Our target was a DUF86 domain-containing protein from Sphingobacteriaceae, or possibly one domain of it.

Its sequence: MRNDTLNDKTRLLHILEAISEIESYIITVDHSTFLDSSLVRNATLMQIQVIGEAVSHLSESLKSQSPEAEWRQIRSTRNIIAHQYFGIDFEIVWDIASVKLPIFKNQVQHILATSFNEPF

The site was mostly helical. It offered greasy isoleucine, valine and tryptophan side chains, interspersed with acidic residues, a lysine and a histidine. The binder was a 115-residue nanobody, numbered here sequentially along the chain, as was the target.

The starting nanobody: QVQLVESGGGLVQAGGSLRLSCAASGFTSSIQIRYWYRQAPGKEREWVAAIYTGNGRTEYADSVKGRFTISRDNAKNTVYLQMNSLKPEDTAVYYCYVLDWEKYWGQGTQVTVSA

Computed backbone of the complex, before any changes:
Amino acid sequence: MRNDTLNDKTRLLHILEAISEIESYIITVDHSTFLDSSLVRNATLMQIQVIGEAVSHLSESLKSQSPEAEWRQIRSTRNIIAHQYFGIDFEIVWDIASVKLPIFKNQVQHILATSFNEPF
Amino acid sequence: QVQLVESGGGLVQAGGSLRLSCAASGFTSSIQIRYWYRQAPGKEREWVAAIYTGNGRTEYADSVKGRFTISRDNAKNTVYLQMNSLKPEDTAVYYCYVLDWEKYWGQGTQVTVSA
Repeated sequence: MRNDTLNDKTRLLHILEAISEIESYIITVDHSTFLDSSLVRNATLMQIQVIGEAVSHLSESLKSQSPEAEWRQIRSTRNIIAHQYFGIDFEIVWDIASVKLPIFKNQVQHILATSFNEPF
Repeated sequence: QVQLVESGGGLVQAGGSLRLSCAASGFTSSIQIRYWYRQAPGKEREWVAAIYTGNGRTEYADSVKGRFTISRDNAKNTVYLQMNSLKPEDTAVYYCYVLDWEKYWGQGTQVTVSA
């Protein structure tokens, strides 16, 4: 129980770090610039995979406390977009990075603040 | 169930204006990117404009910048495309599109611009 709680906190912090990386990649680009930049697209894909992996290791107890978060969809996006050959839909990647992750960031920050006394 | 309903298409002379509407329903969240695409006969579907309904940010294809304006009414869950200074090359079926884990297309509305 307590070890699962400490692991959950660490994984939530890793999720925030990965979101921060994505934010730094896309803060100055629009949708069309994103689609034209293989460096930005691939860096964003990498961090989405990091987020999905971290979500897959979160306890069910934690996820049940915040049922409004799209835990399953975020976990499984790495399976849809992890393929690196022709056929990756970068519109989905842009939607995740620019719409879904900002919402998820706020949800993760709220969990850390209320369940783990972050931030101090 | 998700629905996207376009309206406002029609026949207009070159230089004229039209306003298209896209009403959305059935989505769990209204915080999305809403898109307009168009498809002229014999051509591939092309992106026209986008609006981020959460913060109001807009983006436009080069071919329509300065002539088209995308806007939102969050209370009605509706997005608009104001099309000014219309040209015959703007003739197309205009589609509303949303990506929310899956891809959702409206049925389209015909815009015809006569010379």

All the structures were computed, and so was every verdict on whether binding rose, fell or held; nothing was measured.

In the starting model, the binder's CDR1 lay against the target's His31, Val99 and Ile103. CDR2 reached Trp94 and the backbone around Val29 and His31. CDR3 supplied salt bridges and set its Trp101 among the target's Glu70, Gln73, Ile74, Ile96 and Lys100. A script chose the substitutions, making each mutant from the best design so far, which I'll call the incumbent.

We began with Y97W, whose predicted effect on binding was negative. The binder's Tyr97, in CDR3, had hydrogen-bonded to the target's Glu91. Tryptophan is bulkier and lacks the hydroxyl, so it may have been unable to keep that bond, though the mutant could not be placed reliably enough to check.

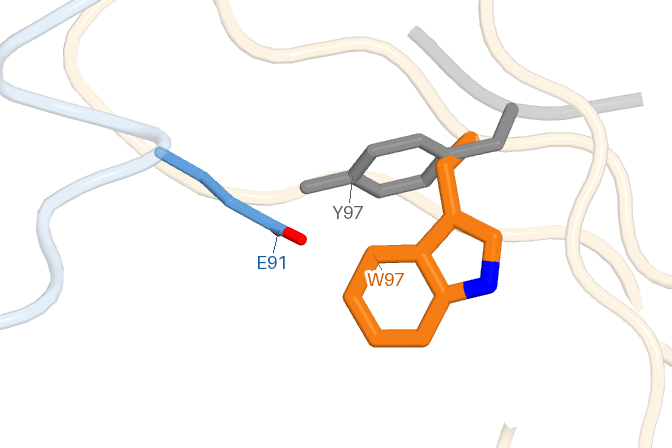
Y97W beside the target's Glu91, with the old side chain in gray, the new one in orange and target residues in blue. The close-ups each come from a single predicted structure, whose polar contacts are dashed; the text goes by what most predictions agree on, which may be fewer bonds.

Next came I33D + D100Y, computed to be unfavorable for binding. In the binder, Ile33 of CDR1 had rested on the target's Val99, while Asp100 of CDR3 had formed a salt bridge with the target's Lys100, despite sitting near the like-charged Glu70. The mutant put a charge at a greasy contact and removed one from an ion pair. Either could have hurt, and no dependable pose emerged.

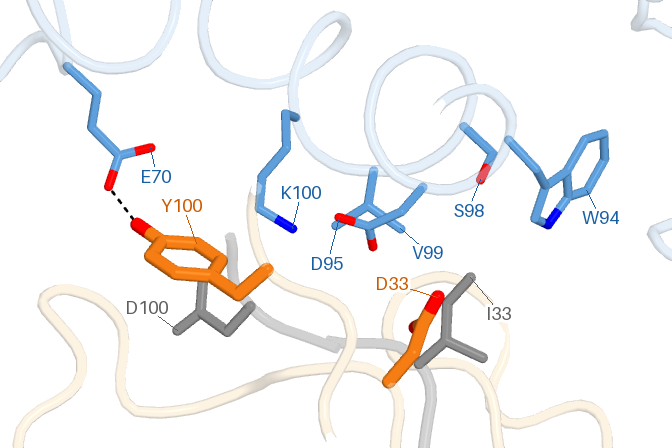
I33D + D100Y, with target residues including Glu70, Asp95, Val99 and Lys100.

The binder was then changed by E102G, and what followed was a predicted enhancement. Its Glu102, in CDR3, had made no lasting contact, and the glycine only grazed the target's Ile92. The gains were next door: the binder's Trp101 now touched the target's Ile80 and made a backbone hydrogen bond to Asp95. The binder's Asp100 meanwhile traded one acidic target neighbor, Glu70, for another, Asp95. Glycine may have let the loop settle, and shedding a negative charge may have suited this acidic surface. This mutant became the incumbent.

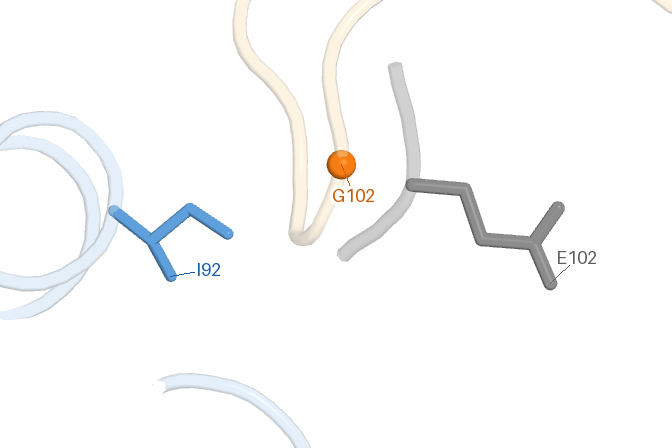
E102G beside the target's Ile92.

The binder with Y52T + D100W was predicted to underperform that incumbent by a wide margin. Its Tyr52, in CDR2, had hydrogen-bonded to the target's Trp94 and lain against both Trp94 and Val99. Threonine was probably too short to cover that patch, and tryptophan at binder position 100 could not form the salt bridge. With the placement uncertain, neither substitution could be singled out.

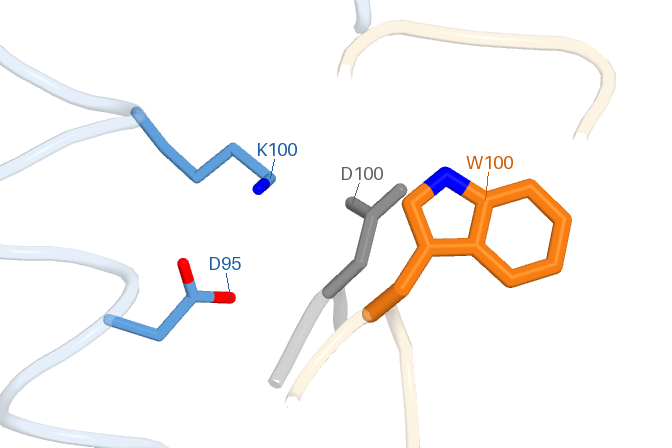
D100W near the target's Asp95 and Lys100, with the mutant overlaid on the incumbent's pose.

The modelled effect of L99H was strongly negative. The binder's Leu99, in CDR3, had nestled against the target's Glu91, Ile92 and Asp95. Two of those are acids, but their side chains also present carbon surface. A flat, polar histidine presumably fitted it less well than a branched leucine, and the complex lost any clear arrangement.

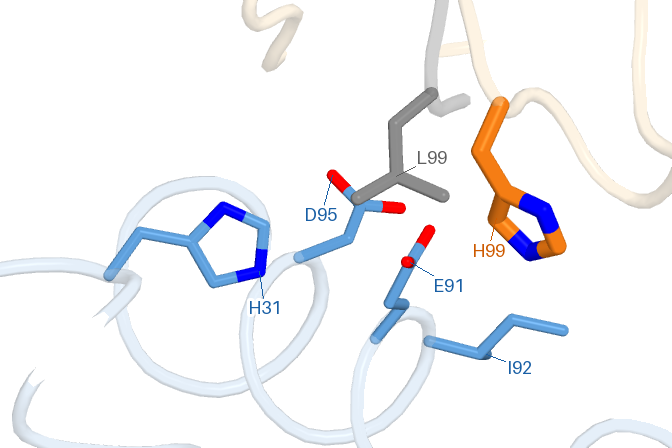
L99H superimposed on the incumbent's pose, among the target's His31, Glu91, Ile92 and Asp95.

For Y35F + D100G, the computed effect was highly unfavorable. The binder's Tyr35, in CDR1, had been touching and hydrogen-bonding to the target's His31. Phenylalanine dropped the hydroxyl, while glycine removed the charge that paired with the target's Lys100. There was no trustworthy pose, and we could not tell which loss mattered.

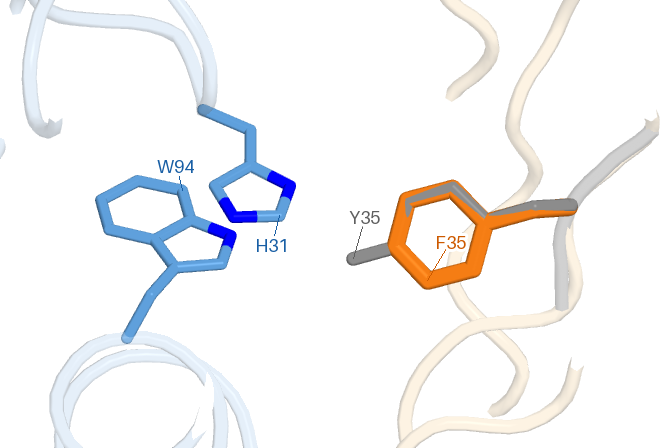
Y35F near the target's His31 and Trp94, overlaid on the incumbent's pose.

After I31L + Y35P, what followed was a severe predicted impairment. The binder's Ile31, in CDR1, had leaned on the target's Ile103, and leucine kept the greasy character with a different shape. Proline replaced the tyrosine facing the target's His31 and may have distorted the binder's backbone. That remained a guess, since the substitutions came together and left the docking unresolved.

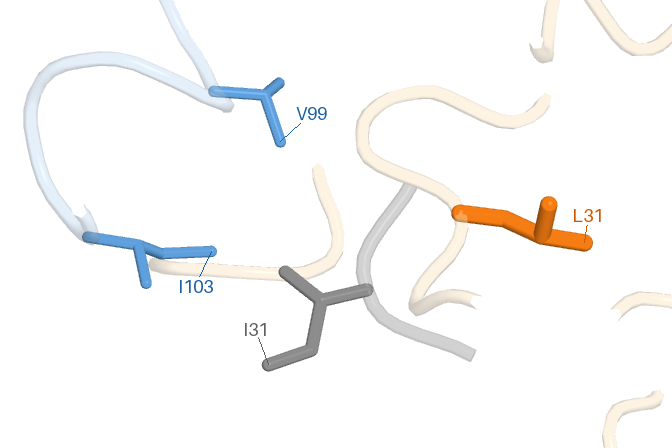
I31L near the target's Val99 and Ile103, superimposed on the incumbent's pose.

The binder with Y52R was expected to fall far short of the incumbent. It exchanged the ring on the target's Trp94 and Val99 for a long, flexible, charged side chain, and it found no convincing placement. I would infer that this patch favored a nonpolar ring, which also fitted the threonine result.

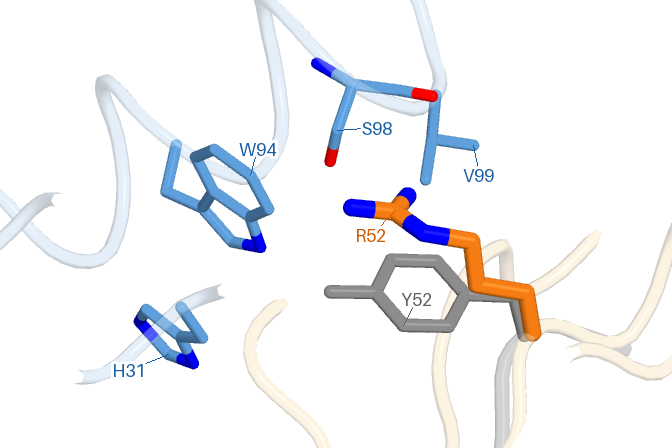
Y52R laid onto the incumbent's pose, with the target's His31, Trp94, Ser98 and Val99.

The predicted effect of I31F + Y52F was positive. The binder's Phe31 kept the contact with the target's Ile103. Its Phe52 gave up the hydrogen bond to the target's Trp94, but stayed against Trp94 and Val99 and also touched Ser98. So the hydroxyl appeared dispensable while the ring remained. Better nonpolar packing was a plausible explanation, although neither substitution was tested alone. Both were carried forward in the new incumbent.

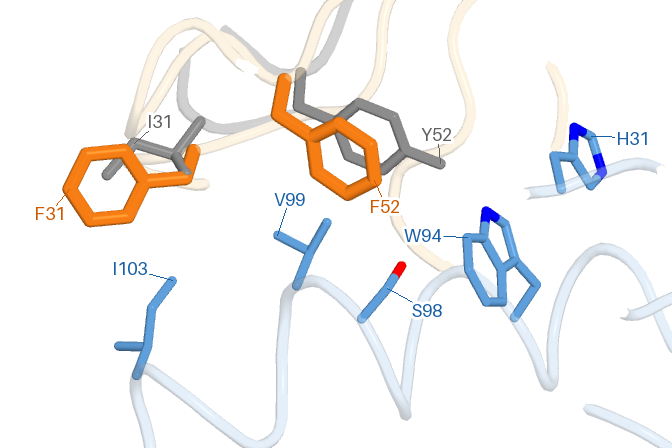
I31F + Y52F, with target residues including Trp94, Ser98, Val99 and Ile103.

Then came Y97W + L99F, computed to be very unfavorable. In the incumbent, the binder's Tyr97 hydrogen-bonded to the target's Glu91, and its Leu99 lay against Glu91 and Asp95. Enlarging both may have crowded this stretch of helix, and no reliable complex formed in the model. Y97W had already lost ground by itself, in the starting design.

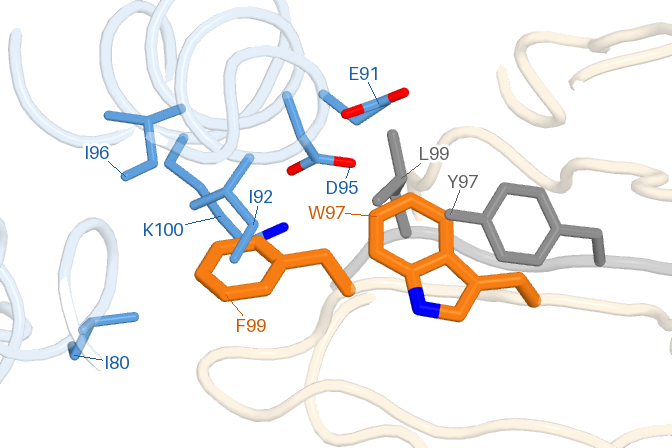
Y97W + L99F, with target residues including Glu91, Ile92, Asp95 and Ile96.

The binder was next changed by Q32L, and a large predicted impairment followed. Its Gln32, in CDR1, had only brushed the target's Val99, so you might have expected leucine to be welcome. Yet the mutant had no well-defined pose. The contacts did not explain this one.

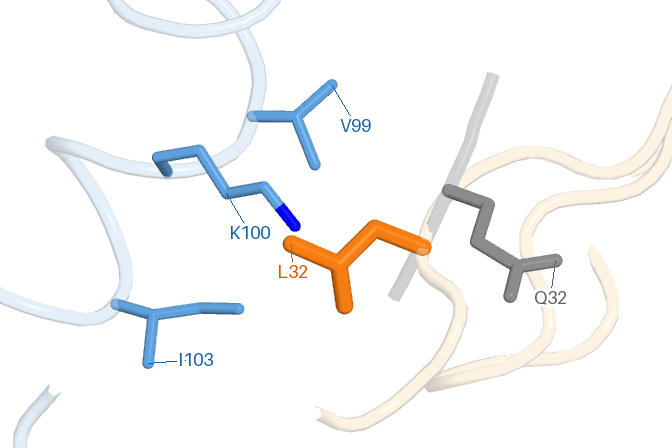
Q32L near the target's Val99, Lys100 and Ile103.

The binder with L99F alone was predicted to bind much less well than the incumbent, and it could not be positioned with any assurance. Phenylalanine kept the hydrophobicity of the leucine that had rested on the target's Glu91 and Asp95. Since histidine had also fared badly, the trouble was probably the shape and bulk of a ring.

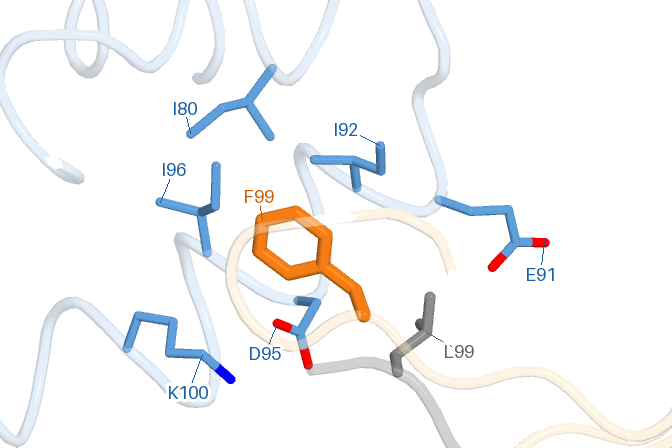
L99F, with target residues including Glu91, Ile92, Asp95 and Ile96.

The modelled effect of D100E was sharply negative. The binder's Asp100 had paired with the target's Lys100 while lying close to the target's Asp95. Glutamate kept the charge and added just one methylene, yet the placement became uncertain. The extra reach may have spoiled the salt bridge or increased the repulsion. Charge alone was apparently not enough.

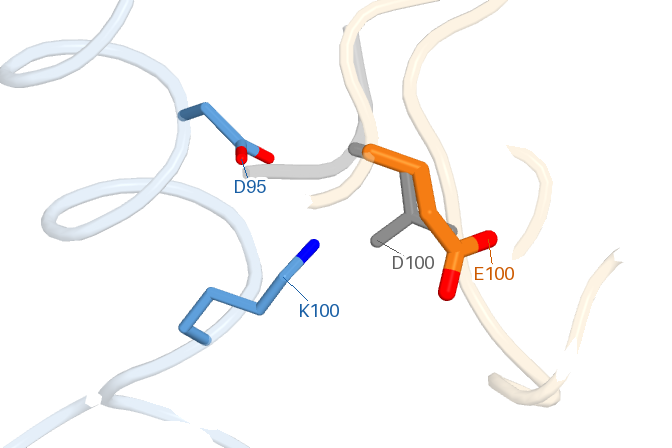
D100E overlaid on the incumbent's pose, near the target's Asp95 and Lys100.

For Y35G, the computed effect was favorable. The binder's Tyr35 had rested on the target's His31, and glycine made no lasting contact, but the interface rearranged around it. The binder's Phe31 gained a backbone hydrogen bond to the target's Lys100, its Ile33 reached Asp95, and its framework Tyr37 met Glu91. The binder's Tyr97 lost its hydrogen bond to Glu91, and its Asp100 escaped the nearby negative charge of Asp95.

Removing the ring may have let the surfaces sit together better. Phenylalanine would have kept that bulk and proline would have constrained the backbone, though both had been tested only alongside other substitutions. This mutant took over as the incumbent.

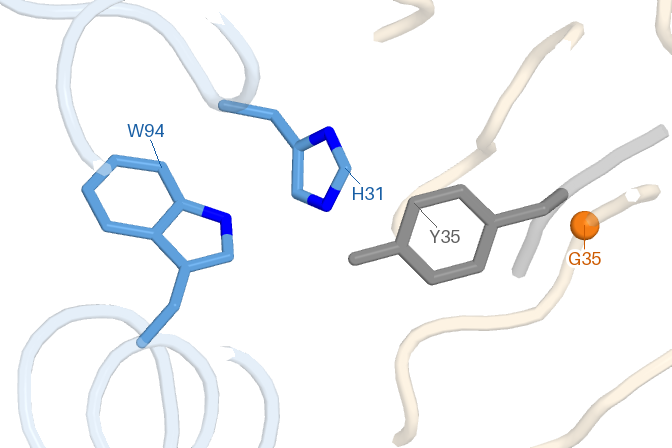
Y35G near the target's His31 and Trp94.

The substitution W101V brought a steep predicted impairment. The binder's Trp101 had spread across the target's Glu70, Gln73, Ile74, Ile96 and Lys100, hydrogen-bonding to Glu70 and, through the backbone, to Asp95. Valine has neither the indole's broad surface nor its side-chain donor, which probably explained why no credible pose remained.

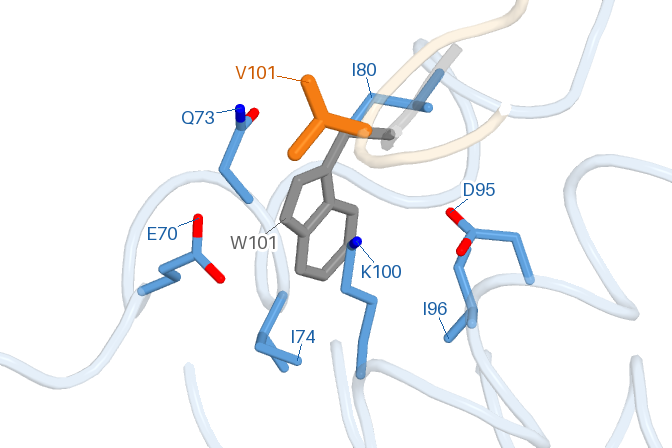
W101V superimposed on the incumbent's pose, with target residues including Glu70, Gln73, Ile74, Ile96 and Lys100.

The binder with Y97L was predicted to trail the incumbent badly. By then its Tyr97 only skimmed the target's His31 and Glu91. Leucine held no contact, the pose shifted, and the binder's Tyr37 no longer pressed against Glu91. Tyrosine may therefore have been supporting its neighbors, in a way that neither leucine nor the larger tryptophan could copy.

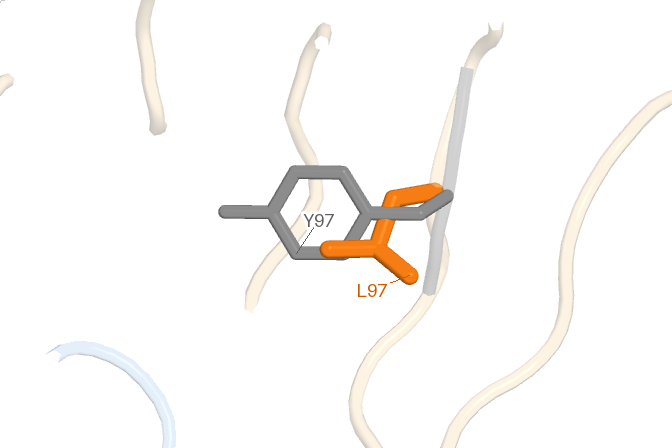
Y97L, with the incumbent laid onto the mutant's pose and no target residue near enough to be drawn.

The computed effect of Y97D + D100P was heavily negative. Aspartate at binder position 97 put an acid where tyrosine had approached the target's Glu91. Proline removed the salt bridge to the target's Lys100 and would have stiffened CDR3. Either might have been responsible, and the modelling gave no firm pose.

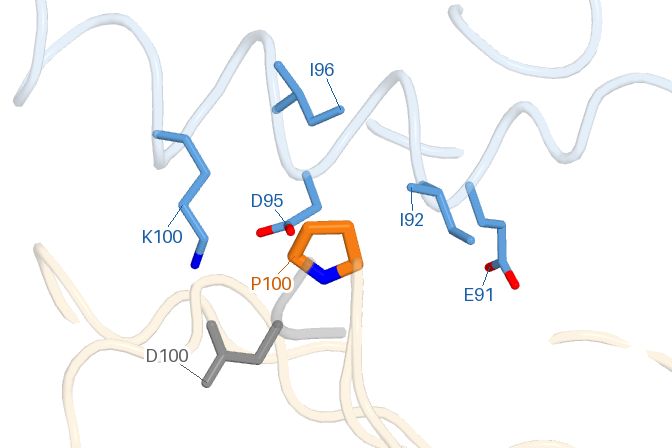
D100P overlaid on the incumbent's pose, with target residues including Asp95, Ile96 and Lys100.

That left the design carrying I31F + Y35G + Y52F + E102G as the overall best. It was predicted to bind far better than the starting nanobody, with moderate confidence in its modelled interface.

Its sequence: QVQLVESGGGLVQAGGSLRLSCAASGFTSSFQIRGWYRQAPGKEREWVAAIFTGNGRTEYADSVKGRFTISRDNAKNTVYLQMNSLKPEDTAVYYCYVLDWGKYWGQGTQVTVSA

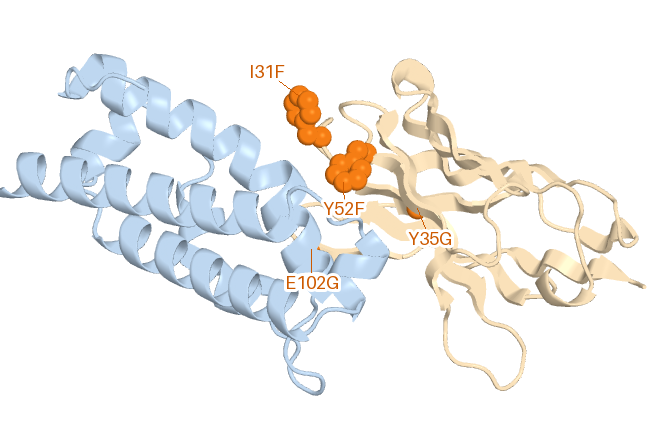
The whole final complex, with the target in pale blue, the binder in pale orange and the side chains that differ from the start as orange spheres.

So what did this target want? In CDR3, the predictions favored a broad Trp101 on the target's Glu70-to-Lys100 patch, a branched Leu99 against Glu91 and Asp95, and a short acidic Asp100 paired with the target's Lys100. In the other loops they favored nonpolar cover: the binder's Phe52 on Trp94, Ser98 and Val99, its Phe31 on Ile103, and its Ile33 on Asp95 and Val99.

Other contacts in the final model were never tested by substitution. The binder's Lys103 paired with the target's Asp89 and Glu91, its Tyr37 hydrogen-bonded to Glu91, and its Trp47 rested on His31. Its Arg57 and Glu59 held the target's backbone at Val29 and His31.

The predictions also favored glycine at binder positions 35 and 102, probably to give neighboring residues room. They argued against a ring at 99, a longer acid at 100, a small side chain at 101 and arginine at 52. And they favored keeping the binder's Gln32 and Tyr97, however lightly those touched the target.